The target is an HNH endonuclease from unclassified Ackermannviridae, possibly just one domain of it.

Target sequence: MDECFICRANGYRDKLDRHEIFYGPYRDKSKRLGLWVSLCHHAHHIDGISAVHNNATADHALKWFAQQCAMEQYGWSEDDFRSVFGKSYRED

Starting antibody Fv, numbered sequentially along each chain: VH: EVQLVESGGGLVQPGGSLRLSCAASGFTIDDYPIHWVRQAPGKGLEWVAYIFALVSRTSYADSVKGRFTISADTSKNTAYLQMNSLRAEDTAVYYCARLPQGVIVEISLYFAYWGQGTLVTVSS VL: DIQMTQSPSSLSASVGDRVTITCRASQSNSYRFAWYQQKPGKAPKLLIYSATTLQSGVPSRFSGSRSGTDFTLTISSLQPEDFATYYCQQAYSARSTTFGQGTKVEIK

Structure prediction before any mutation:
């Protein structure tokens, strides 16, 4: 919580944002199920070259990782995950 | 505050049935799996069953498969353990328990929250 | 399937002693290992999670460590309130978890 999940920066030079990993229509579920991280505002959240809202590969990797965590933590199958979040990030 | 309160324990004859309840407060059971763990007198802890109501997922220990059914009523924020075809070896204190939420930074597969337990005695 | 051997099954010690309890687990994954304390008539209480991390409110005399598949709970200076049974636990997922058989700690 006190550092960016991607770079471990503490927000001194680039403030930290909370990012719900499965945003859009899934934001409330992502929040309630603990599927969120802290990210540097510019570098990794909004507009940097590696930012999840500006880099489809970075976004997909984070979603893939969160899917593995959710399946393990909650005892979900891939189909269970798909029923909650609409797709599986293992399919890509 | 997260709380779990078990009820429904009692004395039952072999072959009988009993339904346990786990009433939850401080969270919605739709967002967390609920587990049952039992402890026979003088013995250790044994995981029994789990339900995640959001996805309707259940799982059972081999020792209770086919005899026990776990379910949930999200409108009452309560999980149930229906125990059929009871045997003497099912005699135990039955606890319900919950995992913490910490998913992304660290997988947390330990029971941080427990109820007080309810005693089931299966005896002639 | 997860199999664990917890040792010793019981022990007696004096106040102030260093006490060590060991579990040998089928997997060496420290992120999925926990220790519980249970006093008579009470539900288990989480002491250590992720093999080494103290749960909030647990006295610092409790510690956990790992060497390969051997997991250890240590009480550095046993206190009268530490009379209890201790259980280890390992899990692969939310629905694949196993407890050790327990260690009863008696105060002389």
């Amino acid at each position: 919580m006190d550092e960016c999940f991607i770079c471990r920066a503490n927000g001194y030079r680039d403030k930290l944002d909370r990012h719900e990993i499965f945003y859009g229509p899934y934001r409330d579920k992502s929040k309630r199920l603990g599927l969120w991280v802290s990210l540097c505002h510019h570098a990794h959240h909004i507009d940097g070259i590696s930012a999840v809202h500006n880099n489809a590969t970075a976004d997909h990797a984070l979603k893939w990782f969160a899917q593995q965590c959710a399946m393990e933590q909650y005892g979900w199958s891939e189909d269970d995950f798909r029923s909650v979040f609409g797709k599986s990030y293992r399919e890509d | 505050e997260v709380q779990l309160v078990e009820s429904g324990g009692g004395l039952v004859q072999p072959g009988g049935s009993l339904r346990l309840s786990c009433a939850a407060s401080g969270f919605t059971i739709d967002d967390y799996p609920i587990h049952w763990v039992r402890q026979a007198p003088g013995k250790g802890l044994e995981w029994v069953a789990y339900i995640f109501a959001l996805v309707s997922r259940t799982s059972y220990a081999d020792s209770v498969k086919g005899r026990f059914t776990i379910s949930a009523d999200t409108s009452k924020n309560t999980a149930y353990l229906q125990m059929n075809s009871l045997r003497a070896e099912d005699t135990a204190v039955y606890y319900c328990a919950r995992l913490p939420q910490g998913v992304i930074v660290e997988i947390s597969l330990y029971f941080a929250y427990w109820g007080q337990g309810t005693l089931v005695t299966v005896s002639s | 399937d997860i199999q664990m051997t917890q040792s010793p099954s019981s022990l007696s010690a004096s106040v102030g002693d260093r006490v060590t309890i060991t579990c040998r687990a089928s997997q060496s994954n420290s992120y999925r290992f926990a220790w519980y304390q249970q006093k008579p008539g009470k539900a288990p209480k989480l002491l250590i999670y992720s093999a080494t991390t103290l749960q909030s409110g647990v006295p610092s005399r409790f510690s956990g460590s790992r060497s390969g598949t051997d997991f250890t709970l240590t009480i550095s200076s046993l206190q009268p309130e530490d009379f209890a049974t201790y259980y280890c636990q390992q899990a692969y997922s939310a629905r694949s978890t196993t407890f050790g058989q327990g260690t009863k700690v008696e105060i002389k």

All structures here are predictions, and each mutation's effect on binding is computed from them rather than measured.

## Variant 1: heavy-chain 101

The first mutation is heavy-chain glutamine 101 to isoleucine, in CDR-H3. The glutamine hydrogen-bonds to the backbone of target Arg32 and rests against Gly34.

This ranks worse than the starting design. Isoleucine only grazes those residues, and neighboring heavy-chain Pro100 and Val103 lose contacts too. A branched side chain may unsettle this stretch of the loop.

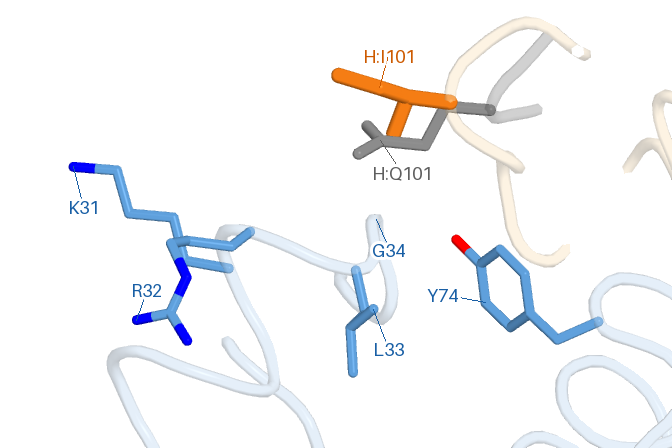
Heavy-chain glutamine 101 to isoleucine near target Arg32 and Gly34, with the old side chain gray, the new one orange and target residues blue. Only one of the repeated predictions is pictured each time, with dashes for its possible hydrogen bonds; the text goes by what most predictions agree on, which may be fewer bonds.

## Variant 2: heavy-chain 50

Next is heavy-chain tyrosine 50 to glycine, in CDR-H2. The tyrosine hydrogen-bonds to the backbone at target Tyr74 and Gly75, where a helix ends.

The predicted effect is strongly negative. The complex cannot be modelled with confidence, so the new contacts are unknown, but losing the ring and its hydroxyl plausibly removes an anchor.

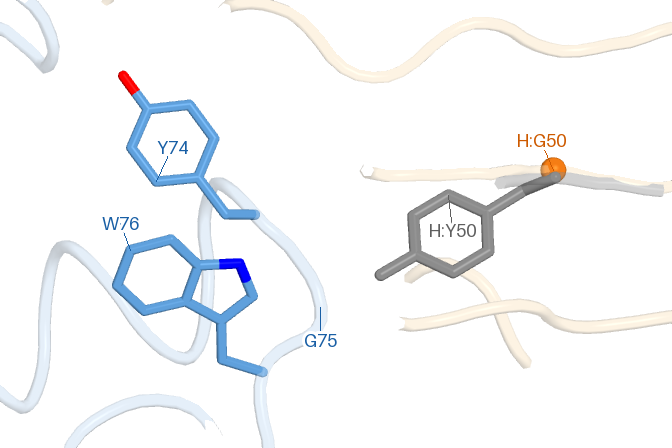
Heavy-chain tyrosine 50 to glycine, laid onto the earlier pose beside target Tyr74, Gly75 and Trp76.

## Variant 3: heavy-chain 102

Heavy-chain glycine 102 to valine adds a side chain to a CDR-H3 residue that just brushes target Gln73.

The mutation is expected to help, and this becomes the current lead. Valine makes hardly more contact, but heavy-chain Gln101 gains a hydrogen bond to target Tyr74 and Ile107 meets Gln73, while light-chain Ala94 loses its backbone bond to Glu72. The benefit may come from restricting the loop's shape.

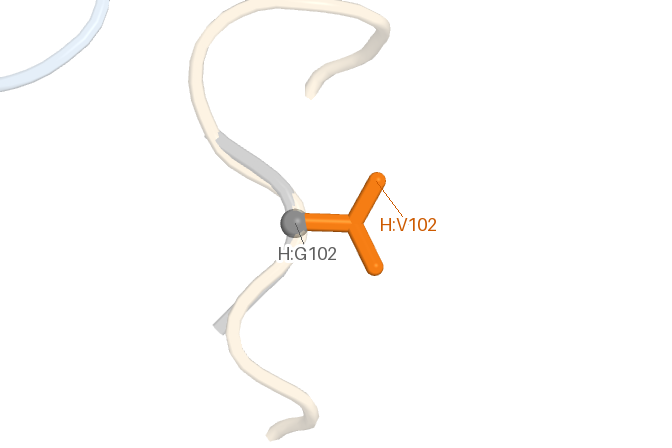
Heavy-chain glycine 102 to valine, with no target residue close enough to draw.

## Variant 4: heavy-chain 31

In CDR-H1, the mutation is heavy-chain aspartate 31 to tryptophan. The aspartate lies against target Arg32 and forms a salt bridge with it.

This is predicted to be tolerated, and the lead stays. Tryptophan spreads over target Lys29, Arg32 and Leu33, and that packing probably offsets the lost charge pair.

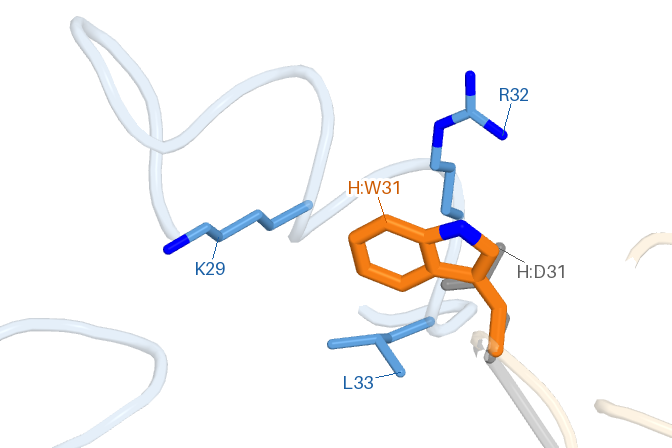
Heavy-chain aspartate 31 to tryptophan with target Lys29, Arg32 and Leu33.

## Variant 5: heavy-chain 105

Heavy-chain valine 105 to glycine removes a CDR-H3 side chain that has no consistent target contact.

It ranks better and is carried forward alongside Val102. The glycine only skims target Phe65 and Cys69, but the loop's contacts shift: heavy-chain Val102 reaches target Leu35, Val103 lets go of Leu35 and Cys69, and Gln101 trades its Tyr74 bond for a backbone bond to Gln73. Glycine may permit a turn that seats the loop more comfortably.

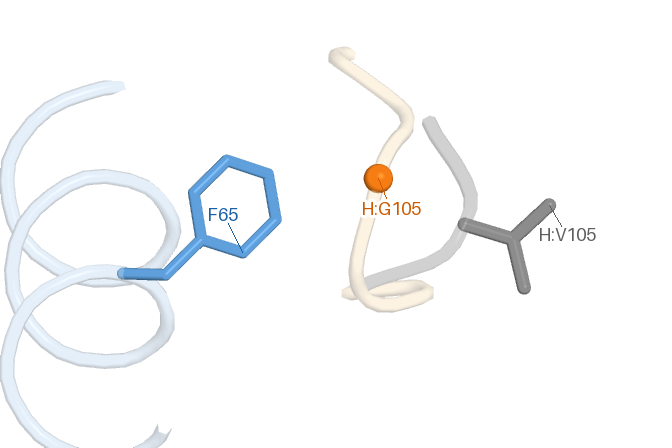
Heavy-chain valine 105 to glycine near target Phe65.

## Variant 6: heavy-chain 33

Here the mutation is heavy-chain proline 33 to glutamate. This CDR-H1 proline sits against target Tyr74.

The change is predicted to be very damaging. Glutamate makes little contact with Gln73 or Tyr74, and heavy-chain Tyr50 loses its bond to the Tyr74 backbone. A carboxylate is likely a poor fit here, since it is costly to dehydrate and cannot donate a hydrogen bond to a backbone carbonyl.

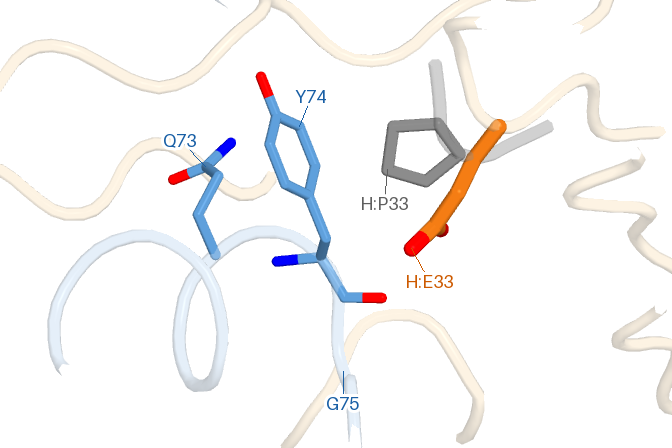
Heavy-chain proline 33 to glutamate beside target Gln73, Tyr74 and Gly75.

## Variant 7: heavy-chain 31

Heavy-chain aspartate 31 to arginine reverses the charge of a residue that pairs with target Arg32 and now also touches Leu33.

Against the current lead, it ranks far worse. The new arginine sits close to target Arg32. Since neutral tryptophan is tolerated, repulsion is a likelier cause than the missing salt bridge alone.

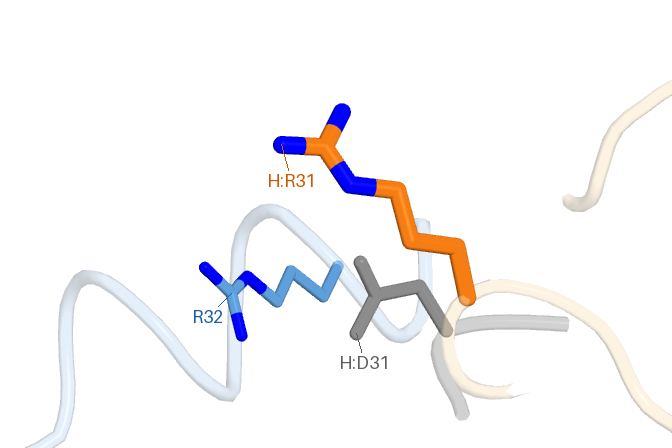
Heavy-chain aspartate 31 to arginine near target Arg32, with the old binder laid onto the new pose.

## Variant 8: heavy-chain 52 and 99

Two heavy-chain mutations come together: phenylalanine 52 to histidine and leucine 99 to phenylalanine. Phe52 nestles against target Tyr74 and Trp76, while Leu99 grazes Gln73.

The predicted net effect is neutral, so neither is kept. His52 retains both aromatic neighbors and hydrogen-bonds to Trp76, and Phe99 stays marginal. Similar packing may explain the tie, though opposing effects could also cancel.

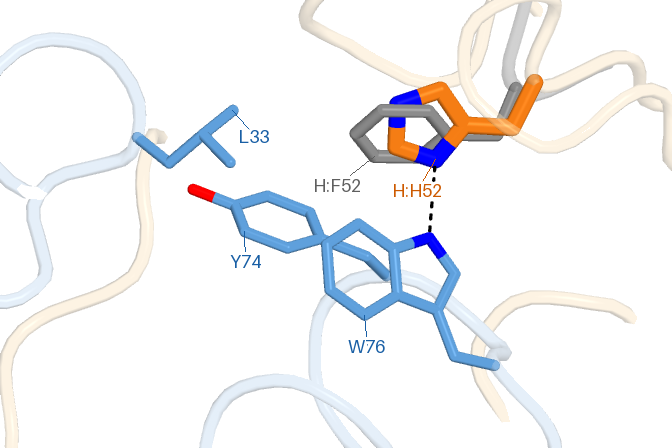
Heavy-chain phenylalanine 52 to histidine with target Leu33, Tyr74 and Trp76.

## Variant 9: heavy-chain 50

The mutation is heavy-chain tyrosine 50 to valine. In the current lead, the tyrosine bonds to the backbone of target Tyr74.

This is predicted to destabilize the complex. Valine has no lasting target contact, and light-chain Arg95 loses its hold on target Gly75. Together with the glycine result, this suggests the position needs tyrosine's reach and hydroxyl.

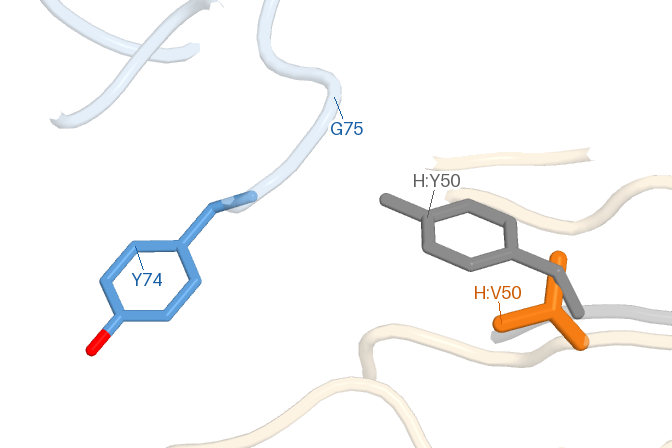
Heavy-chain tyrosine 50 to valine beside target Tyr74 and Gly75.

## Variant 10: light-chain 94

Light-chain alanine 94 to proline alters a CDR-L3 residue lying against target Gln73 and Tyr74.

The mutation is expected to hurt. Proline keeps both contacts and adds Gly75, but heavy-chain Asp31, Gln101 and Val102 each lose a contact. The rigid ring may nudge the antibody's position, although the contacts do not settle the cause.

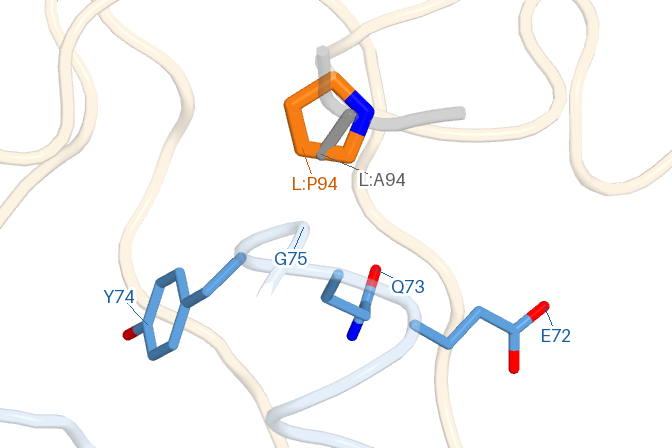
Light-chain alanine 94 to proline along target Glu72, Gln73, Tyr74 and Gly75.

## Variant 11: heavy-chain 33

Heavy-chain proline 33 to histidine again replaces the ring that rests on target Tyr74.

It ranks level with the current lead, which stays. Histidine preserves the packing and hydrogen-bonds to the Tyr74 backbone. Proline is evidently not essential, and glutamate's problem is more likely its charge and poor packing.

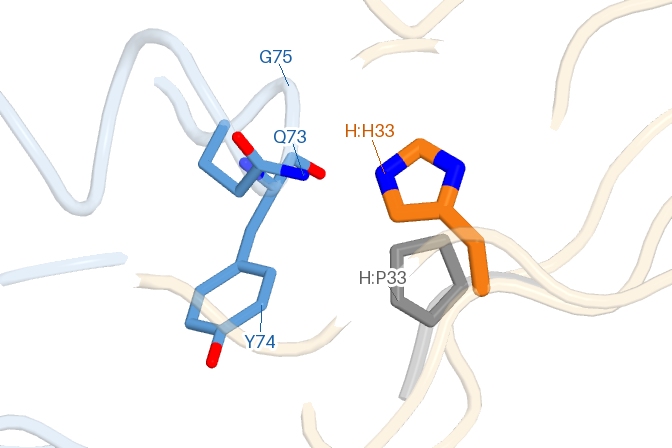
Heavy-chain proline 33 to histidine beside target Gln73, Tyr74 and Gly75.

## Variant 12: light-chain 92

This one is light-chain tyrosine 92 to leucine, at a CDR-L3 position without a stable target contact.

The ranking hardly moves, and the mutation is not kept. Leucine also stays clear of the target, so there is probably little to gain or lose.

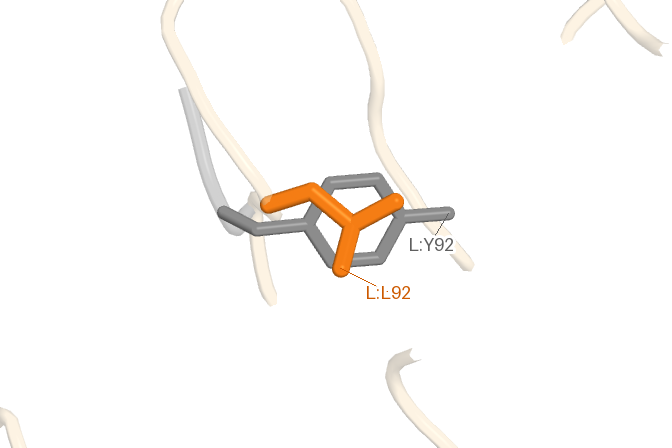
Light-chain tyrosine 92 to leucine, with no target residue near enough to show.

## Variant 13: heavy-chain 52 and 109

Heavy-chain phenylalanine 52 to methionine is paired with heavy-chain leucine 109 to phenylalanine. Phe52 contacts target Tyr74 and Trp76, and Leu109, in CDR-H3, contacts Gln73.

The pair is predicted to be tolerated, leaving the lead unchanged. Met52 keeps the same neighbors, and Phe109 extends to Glu72. Position 52 seems to accept several side chains able to pack against rings, though it is never changed alone.

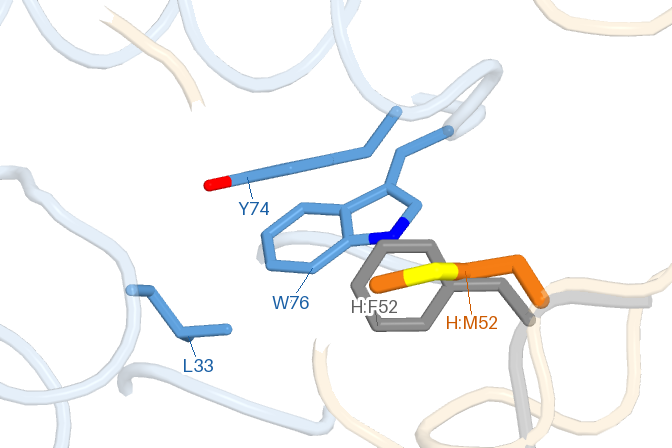
Heavy-chain phenylalanine 52 to methionine with target Leu33, Tyr74 and Trp76.

## Variant 14: heavy-chain 101

The mutation is heavy-chain glutamine 101 to proline. The glutamine now bonds to the backbone of target Arg32, touches Leu33 and Gly34, and bonds to Gln73 through its own backbone.

No real change is predicted, and glutamine stays. Proline gives up nearly all of this and only brushes Gln73, so the contacts do not explain the result. Isoleucine's earlier penalty may therefore reflect its shape, or the earlier loop sequence, more than a lost hydrogen bond.

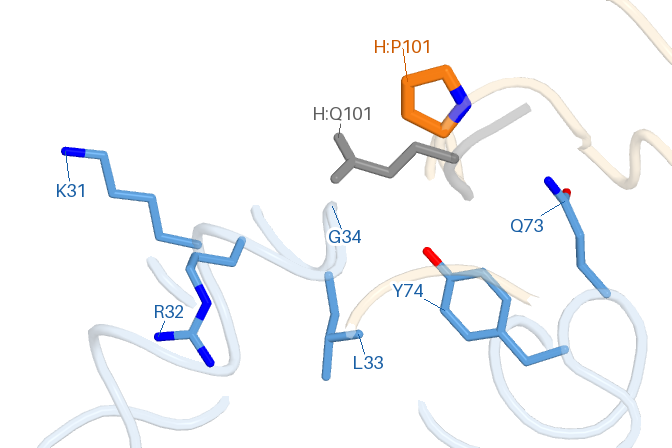
Heavy-chain glutamine 101 to proline near target Arg32, Leu33, Gly34 and Gln73.

## Variant 15: heavy-chain 55 and 109

This variant combines heavy-chain valine 55 to arginine with heavy-chain leucine 109 to tyrosine. Val55, in CDR-H2, lies against target Trp76 and Asp80, and Leu109 against Gln73.

Together they are predicted to be advantageous, and both enter the current lead. Arg55 runs along Asp79, Asp80 and Ser83 on a target helix, forming a salt bridge with Asp80. Tyr109 covers Glu72 and Gln73 and hydrogen-bonds to Glu72, which phenylalanine's side chain cannot do. Heavy-chain Tyr32 also gains target contacts. Both new residues suit acidic partners, but their contributions cannot be separated.

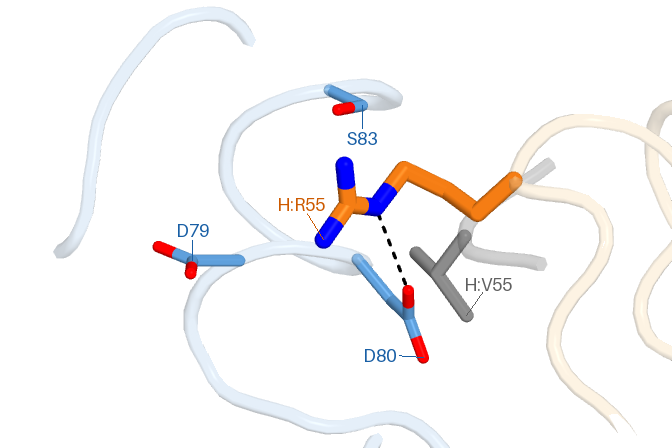
Heavy-chain valine 55 to arginine by target Asp79, Asp80 and Ser83, with the old binder laid onto the new pose.

## Variant 16: heavy-chain 32

Next comes heavy-chain tyrosine 32 to glutamate, in CDR-H1. The tyrosine bonds to the backbone of target Arg32 and packs against Leu33 and Tyr74.

The predicted effect is sharply negative. Of those contacts, glutamate keeps only Leu33. Even with target Arg32 nearby, the site appears to favor an aromatic hydrogen-bond donor over a negative charge.

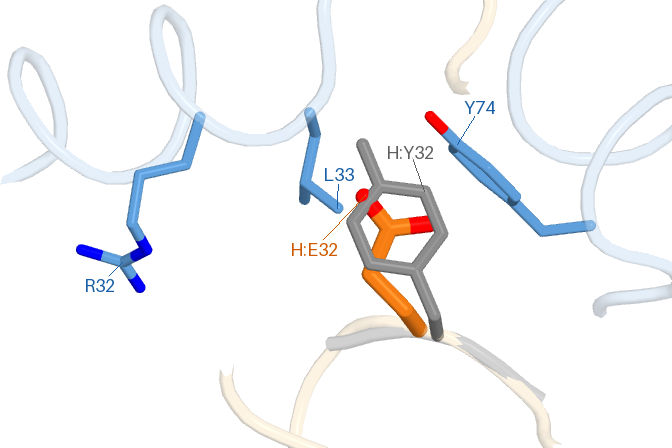
Heavy-chain tyrosine 32 to glutamate with target Arg32, Leu33 and Tyr74.

## Variant 17: heavy-chain 31

Heavy-chain aspartate 31 to glutamate lengthens the side chain that pairs with target Arg32 and touches Leu33.

It ranks about the same, so aspartate stays. Glutamate keeps both interactions and reaches Lys29, suggesting that charge matters more here than length.

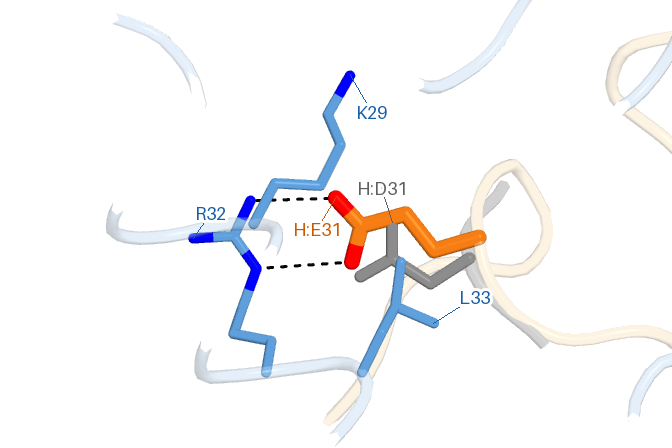
Heavy-chain aspartate 31 to glutamate with target Lys29, Arg32 and Leu33.

## Variant 18: heavy-chain 32 and 104

The heavy-chain mutations are tyrosine 32 to valine and isoleucine 104 to phenylalanine. Tyr32 engages target Arg32, Leu33 and Tyr74. Ile104 sits in a hydrophobic pocket of target Phe5, Ile21, Leu35, Val37, Phe65, Ala66 and Cys69.

The combination is predicted to destabilize the complex severely. Val32 scarcely reaches Leu33, while Phe104 keeps the pocket contacts and adds Trp36. Given the glutamate result, losing Tyr32 is the likelier cause, but crowding by Phe104 cannot be excluded.

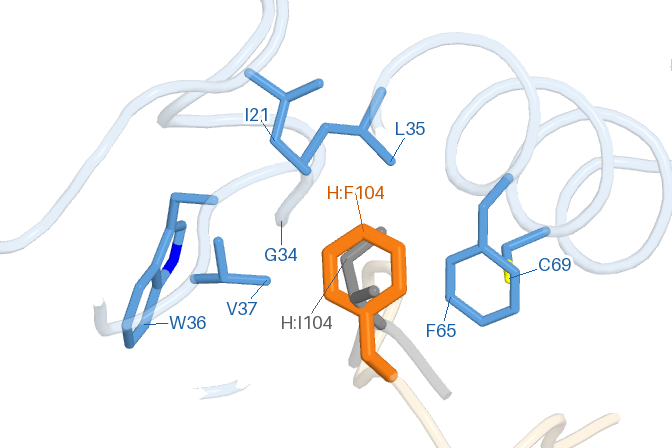
Heavy-chain isoleucine 104 to phenylalanine among target Ile21, Leu35, Trp36, Val37, Phe65 and Cys69.

## The overall lead and what the target favors

Variant 15 is the best overall, ranking far better than the start with a confidently predicted interface. It carries four heavy-chain mutations: valine 55 to arginine, glycine 102 to valine, valine 105 to glycine and leucine 109 to tyrosine.

Final sequence: VH: EVQLVESGGGLVQPGGSLRLSCAASGFTIDDYPIHWVRQAPGKGLEWVAYIFALRSRTSYADSVKGRFTISADTSKNTAYLQMNSLRAEDTAVYYCARLPQVVIGEISYYFAYWGQGTLVTVSS VL: DIQMTQSPSSLSASVGDRVTITCRASQSNSYRFAWYQQKPGKAPKLLIYSATTLQSGVPSRFSGSRSGTDFTLTISSLQPEDFATYYCQQAYSARSTTFGQGTKVEIK

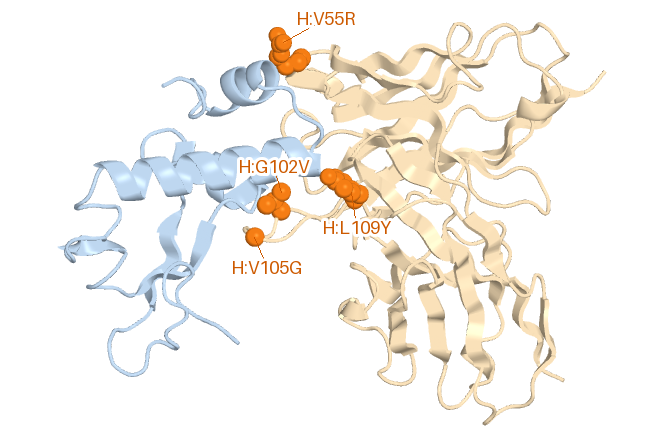
The final complex, with the target pale blue, the binder pale orange and side chains that differ from the start as orange spheres.

The predictions favor tyrosines at heavy-chain 32 and 50, which bond to the target backbone at Arg32 and at Tyr74 and Gly75. Target Tyr74 suits a compact ring, proline or histidine, at heavy-chain 33, and Trp76 suits a sizable uncharged side chain at 52. In CDR-H3, the modelled interface has Ile104 in the hydrophobic pocket, Val102 against target Leu35, Cys69, Gln73 and Tyr74, and a flexible glycine at 105.

Around the edges, the predictions favor complementary chemistry: heavy-chain Arg55 and Arg57 at target Asp80, Tyr109 at Glu72, and an acid or a tryptophan at heavy-chain 31 facing Arg32. They argue against arginine at heavy-chain 31, glutamate at 32 or 33, small residues at 50, isoleucine at 101, and proline at light-chain 94.